Researcher: The target is a DUF6894 domain-containing protein from Methylobacteriaceae: MARYFFDVHDGSVHQFDDKGTEFDTLDEVREQAMRLLPDVARDQALHESGRNAYTVVVTDEDHHPVYSATLSLVGVWLIR

The starting binder is a nanobody: QLQLQESGPGLVKPSETLSLTCTVSGGSISGRSFAWGWIRQPPGKGLEWIGDIDHTGSTNYNPSLENRVTISVDTSKNQFSLKLSSVTAADTAVYYCAWRLSPFKPSVHSFVRGQGTLVTVSS

A model of the two together, with the target as the first chain:
Amino acid sequence: MARYFFDVHDGSVHQFDDKGTEFDTLDEVREQAMRLLPDVARDQALHESGRNAYTVVVTDEDHHPVYSATLSLVGVWLIR
Amino acid sequence: QLQLQESGPGLVKPSETLSLTCTVSGGSISGRSFAWGWIRQPPGKGLEWIGDIDHTGSTNYNPSLENRVTISVDTSKNQFSLKLSSVTAADTAVYYCAWRLSPFKPSVHSFVRGQGTLVTVSS
């Protein structure tokens, strides 16, 4: 069991996780990171530009990055 | 992106209840990815976490304040609120509504704060 810290970026806001969470396996860490991003995207109003990107970076207790994931939504008008 | 706006009286008399409301825009207050909280900063002092509430209605309060604090949500108005009872001059502070992602444990640094509103406790 080790402690990991999840930091989330959405281009304008940076969420810091200074307390961290303990996990038994790195696969659990990956799953937590991957499931967080769709929830964030669903729960926030999408940017009018049609470009939305959400990145999570996971670090260990020594501040070394161990995992990163990005969810991107890009819409383009095709009318006219 | 989320935007937060505090509202409420700037002056509260001792022994009364401090009541503040935070209006959320740019996201749904009932979204399961969020927890909604309050942070305060007394003049010349550091930030103090008051408490938060998540999408299930589950609350976490600072143990030093928990007997006087109530945090609630009004989903129909996309708002959450703070009530702090039995206030004294020591409760004079800038009060911030704030949000964090629900997997993050509460601390003053895991929250994104609003603009803040000064509340003075004075007779």

Where do they meet?

Modeller: The binder's CDR1 loop lies against a target helix around Asp39 and Asp43. CDR3 covers the target's hydrophobic Phe6, Val8 and Leu36 and its loop from Gln15 to Lys19. Numbering is sequential along each chain, with no antibody scheme. The structures and binding effects are all computed, and none has been tested experimentally.

Researcher: What does isoleucine in place of Pro103 do? That CDR3 proline rests on the target's Leu36.

Modeller: Predicted binding is greatly improved, and this becomes the running best. Isoleucine keeps the Leu36 contact and reaches the target's Gln32, probably covering more of the helix with its larger hydrophobic side chain.

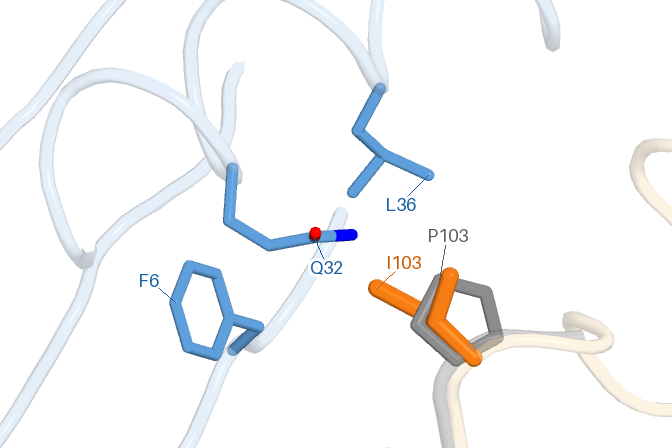
Isoleucine (orange) in place of Pro103 (gray), with target Phe6, Gln32 and Leu36 (blue). The close-ups each come from a single predicted structure, whose polar contacts are dashed; the description keeps to bonds found in a majority of the models.

Researcher: And isoleucine in place of Ser110, a CDR3 residue that grazes target Phe16 and Asp18?

Modeller: That sharply reduces predicted binding. Isoleucine lies against target Gln15, Phe16 and Asp17, but binder Ser33 and Leu101 lose contacts with the helix. The added bulk may shift the binder's seating.

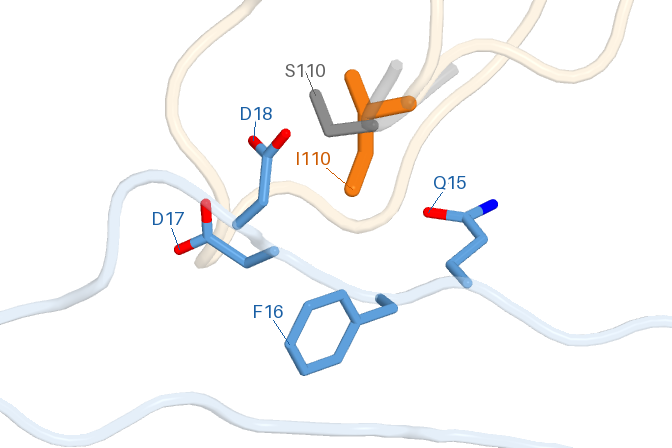
Isoleucine in place of Ser110, with target Gln15 to Asp18.

Researcher: Lys105 in CDR3 touches target Lys19 and sits near the similarly charged Arg3. What about proline in its place?

Modeller: Predicted binding is much reduced. Proline still touches Lys19 and removes the charge pairing, but binder Ser33 and Ser107 lose contacts. Its rigid ring may distort the loop.

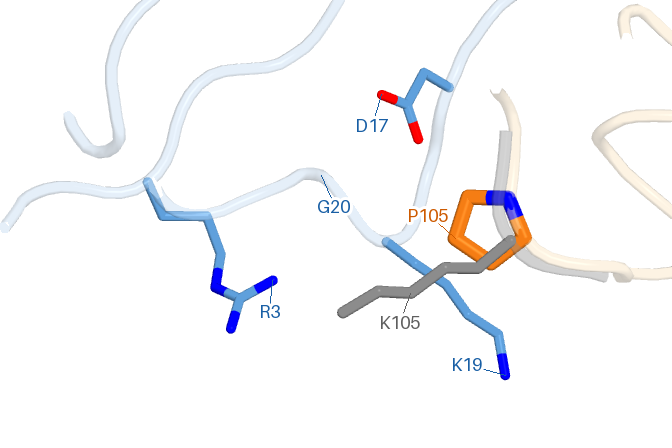
Proline in place of Lys105, with target Arg3, Asp17, Lys19 and Gly20.

Researcher: Arginine in place of Ser107? This CDR3 serine hydrogen-bonds to target Asp18 and nestles against it and Lys19.

Modeller: There is a large reduction in predicted binding, and no reliable pose emerges. Arginine could in principle pair with aspartate, but it may be too long for this spot.

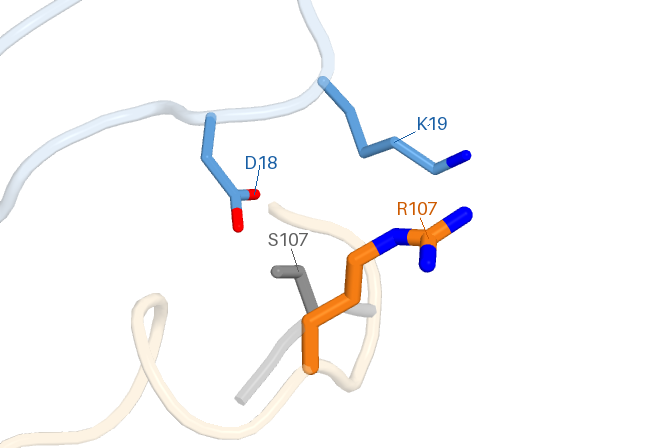
Arginine in place of Ser107, with target Asp18 and Lys19.

Researcher: In CDR1, Gly26 makes a backbone-to-backbone hydrogen bond with target Ala45. How does aspartate fare in its place?

Modeller: Predicted binding is essentially unchanged, so the swap isn't kept. Aspartate preserves the bond and adds contact with Ala45, suggesting that the backbone matters more here than the side chain.

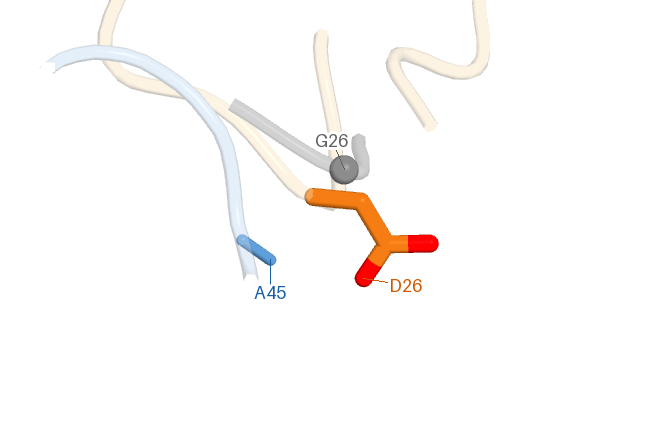
Aspartate in place of Gly26, with target Ala45.

Researcher: What about valine in place of Ile103, which lies against target Gln32 and Leu36?

Modeller: Predicted binding is reduced. Valine, one carbon smaller, only brushes those residues, so reach seems to matter as well as hydrophobicity.

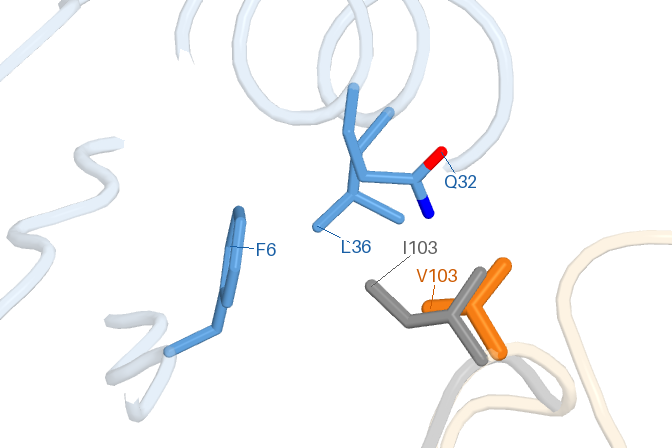
Valine in place of Ile103, with target Phe6, Gln32 and Leu36.

Researcher: Arginine in place of Gly27? That CDR1 glycine has only glancing contact with target Asp43, Gln44 and Ala45.

Modeller: The design shows greatly reduced predicted binding. Arginine hydrogen-bonds to the backbone of Asp43 and Gln44, but binder Gly26 and Ser28 lose their backbone bonds to the target. Fitting it in apparently costs more than it gains.

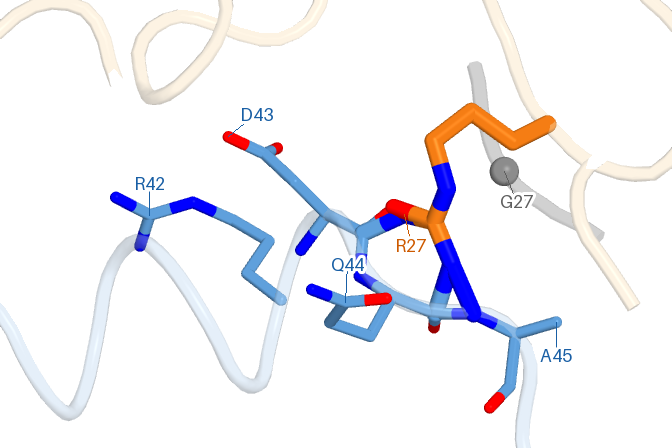
Arginine in place of Gly27, with target Arg42 to Ala45.

Researcher: Ser33 in CDR1 sits against target Val40 and Asp43, hydrogen-bonding to Asp43 and the backbone of Asp39 and Val40. What happens with lysine in its place?

Modeller: Predicted binding is severely reduced, with no dependable pose. A long side chain probably cannot fit so close to the helix, despite the nearby acids.

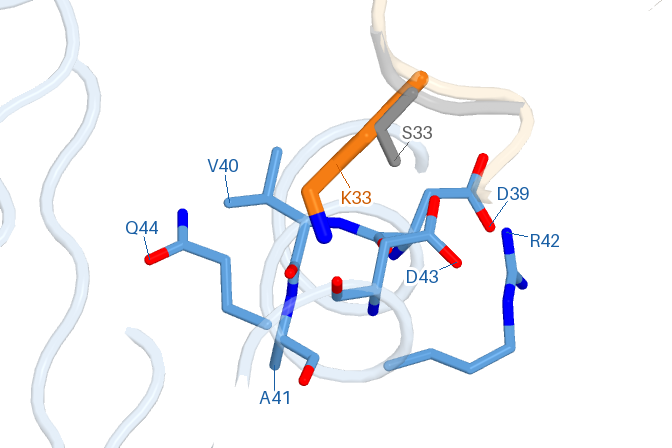
Lysine in place of Ser33, overlaid on the earlier design's pose, with target Asp39 to Gln44.

Researcher: And glycine in place of Arg32? This CDR1 arginine forms a salt bridge with target Asp39, touches the positive Arg42, and bonds to Asp43 through its backbone.

Modeller: The swap strongly reduces predicted binding and leaves the pose uncertain. Losing the salt bridge and loosening the loop could both contribute.

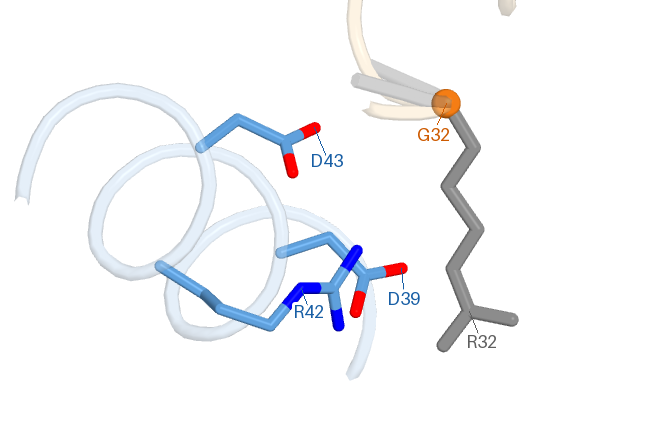
Glycine in place of Arg32, with target Asp39, Arg42 and Asp43.

Researcher: Trp99 in CDR3 leans on target Gln15. What does glutamine do in its place?

Modeller: Predicted binding is improved, making this the running best, with Ile103 retained. The new glutamine hydrogen-bonds to Gln15, whose amide probably suits a polar partner better than a bulky ring.

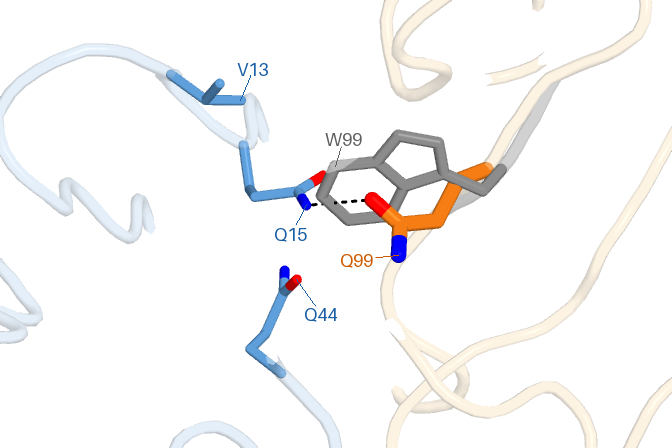
Glutamine in place of Trp99, with target Val13, Gln15 and Gln44.

Researcher: On that design, what about proline in place of Arg32, which still pairs with target Asp39 and bonds to Asp43?

Modeller: Predicted binding is heavily reduced. Proline touches target Arg42, but both interactions disappear. It has neither a positive charge nor a backbone NH, which likely explains the loss.

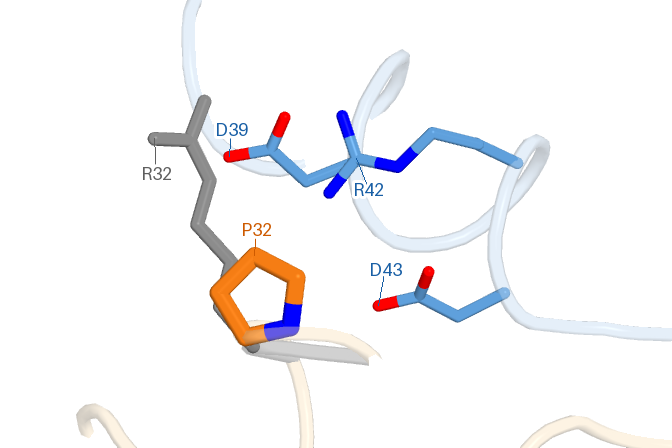
Proline in place of Arg32, with target Asp39, Arg42 and Asp43.

Researcher: And glutamine in place of Arg32, starting from those same contacts?

Modeller: Predicted binding is reduced, though less than with proline. Glutamine keeps the backbone bond to target Asp43 but loses the salt bridge and packing with Asp39, suggesting that arginine's side chain contributes in its own right.

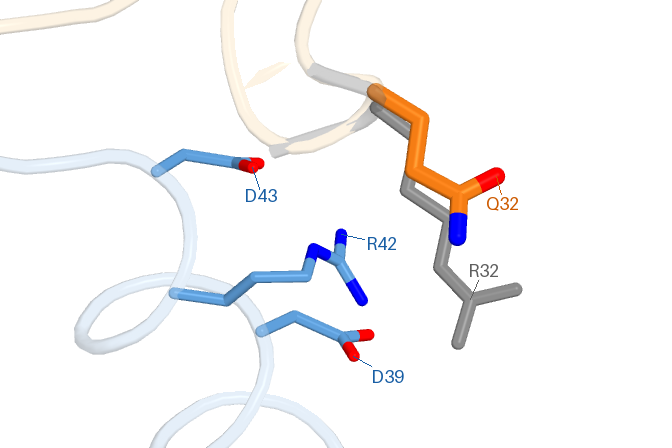
Glutamine in place of Arg32, with target Asp39, Arg42 and Asp43.

Researcher: Glycine in place of Ser33? The serine now touches and hydrogen-bonds to target Asp39, Val40 and Asp43.

Modeller: This greatly reduces predicted binding, and the binder can't be placed with confidence. Removing the side chain may leave a gap against the helix or make CDR1 too flexible.

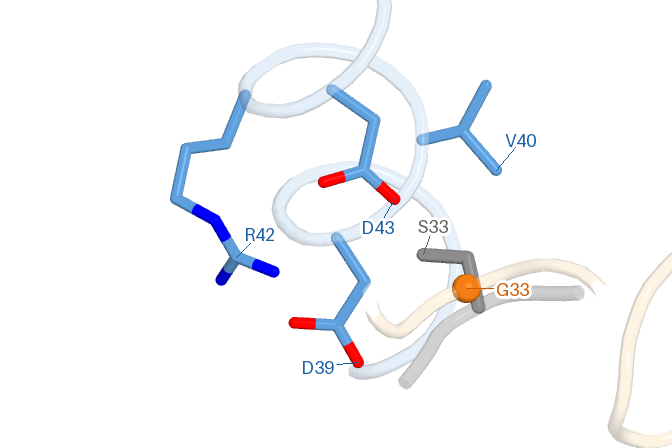
Glycine in place of Ser33, with target Asp39, Val40, Arg42 and Asp43.

Researcher: In the running best, Ser110 hydrogen-bonds to the backbone of target Phe16 and Asp18. What about glycine in its place?

Modeller: Predicted binding is much reduced. Glycine makes a backbone bond with Phe16, but the bond to Asp18 goes. Together with the isoleucine result, this suggests that a small hydroxyl-bearing side chain suits this position.

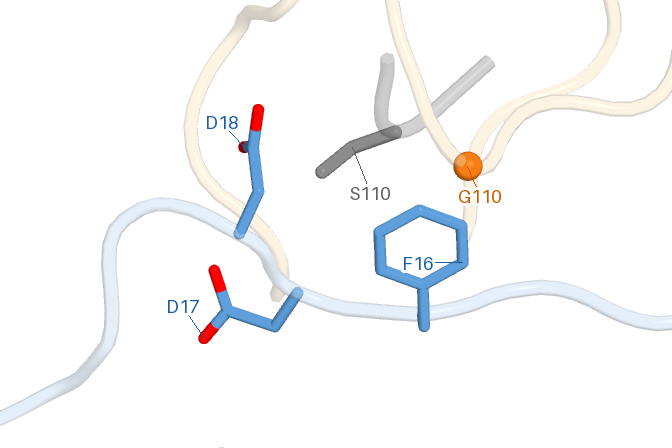
Glycine in place of Ser110, with target Phe16, Asp17 and Asp18.

Researcher: Tyrosine in place of Lys105, the lysine beside target Lys19 and Arg3?

Modeller: The reduction in predicted binding is large. With no trustworthy pose, a poor fit for the aromatic ring is only a guess.

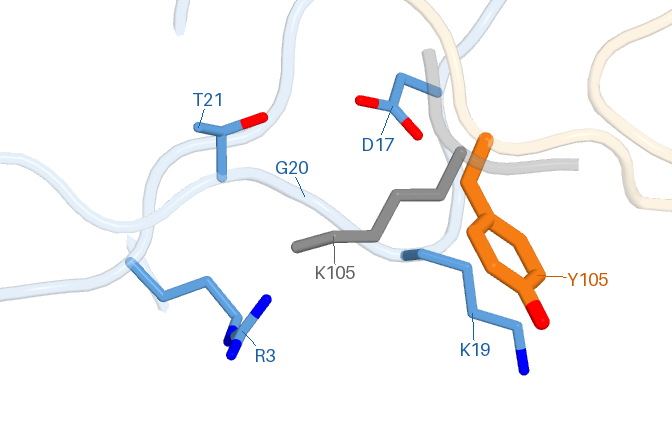
Tyrosine in place of Lys105, with target Arg3, Asp17, Lys19, Gly20 and Thr21.

Researcher: What about arginine in place of Lys105, with those same neighbours?

Modeller: Predicted binding is reduced. Arginine also touches target Lys19 and sits near Arg3, so the contacts don't explain the preference for lysine.

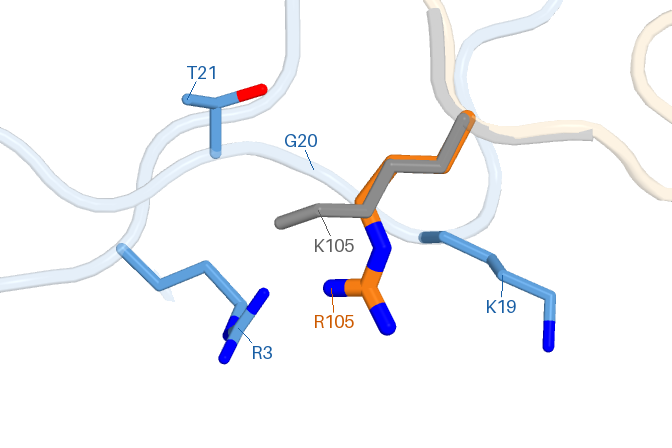
Arginine in place of Lys105, with target Arg3, Lys19, Gly20 and Thr21.

Researcher: Alanine in place of Ser33, with its packing and hydrogen bonds at target Asp39, Val40 and Asp43?

Modeller: That improves predicted binding, and alanine joins Gln99 and Ile103 in the running best. It touches the same residues and keeps the backbone bond to Asp43, while the hydroxyl's bonds go. A methyl group may fill the space without the cost of stripping water from a hydroxyl.

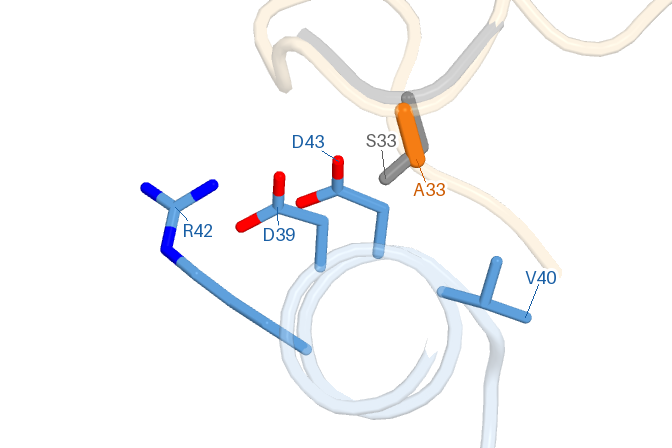
Alanine in place of Ser33, with target Asp39, Val40, Arg42 and Asp43.

Researcher: Phe104 in CDR3 lies among target Phe6, Gln15, Phe16 and Asp17. How does glutamine do in its place?

Modeller: Predicted binding is reduced. Glutamine hydrogen-bonds to the backbone of Phe6 and Gln15, but keeps close packing only with Asp17. Those bonds apparently cannot replace the ring's broad contact.

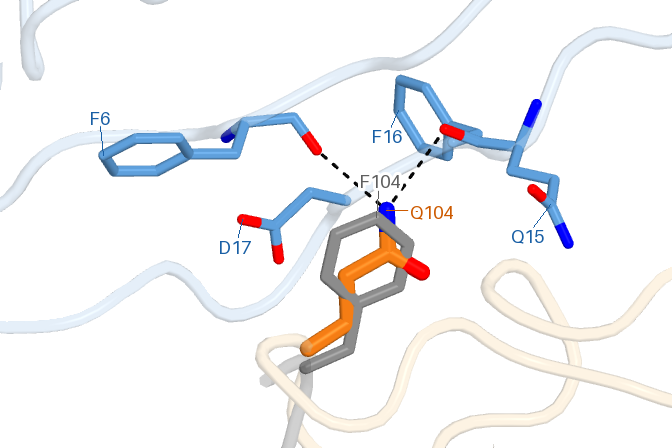
Glutamine in place of Phe104, with target Phe6, Gln15, Phe16 and Asp17.

Researcher: Which design ranks best overall?

Modeller: The one carrying Ala33, Gln99 and Ile103, with a confidently modelled interface and greatly improved predicted binding over the start: QLQLQESGPGLVKPSETLSLTCTVSGGSISGRAFAWGWIRQPPGKGLEWIGDIDHTGSTNYNPSLENRVTISVDTSKNQFSLKLSSVTAADTAVYYCAQRLSIFKPSVHSFVRGQGTLVTVSS

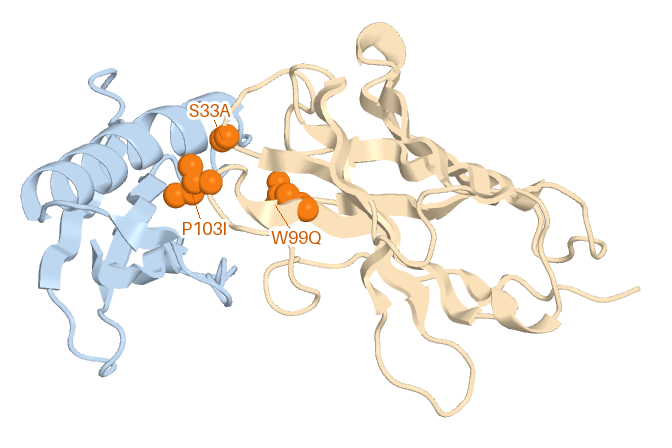
The whole final complex, with target pale blue, binder pale orange, and the changed side chains Ala33, Gln99 and Ile103 as orange spheres.

Researcher: What does this target want from a binder?

Modeller: The predictions favor a CDR1 lying close to the target, with backbone bonds from binder positions 26 and 28 and glycine between them. They favor arginine at 32 to pair with target Asp39, and a small side chain at 33, preferably alanine, against the helix.

In CDR3, they favor hydrophobic coverage of the target's Phe6 and Leu36 patch by Ile103 and Phe104, alongside the unvaried Leu101. Along the target's loop, they favor polar binder residues: Gln99 facing Gln15, and Ser107 and Ser110 near Asp18. Lysine is preferred at 105, for unclear reasons.

They argue against bulk at binder positions 27, 33, 107 and 110, glycine at 32, 33 and 110, proline at 32 and 105, and less hydrophobic surface at 103 or 104. New contacts at one residue are a poor trade when they displace the bonds of its neighbours.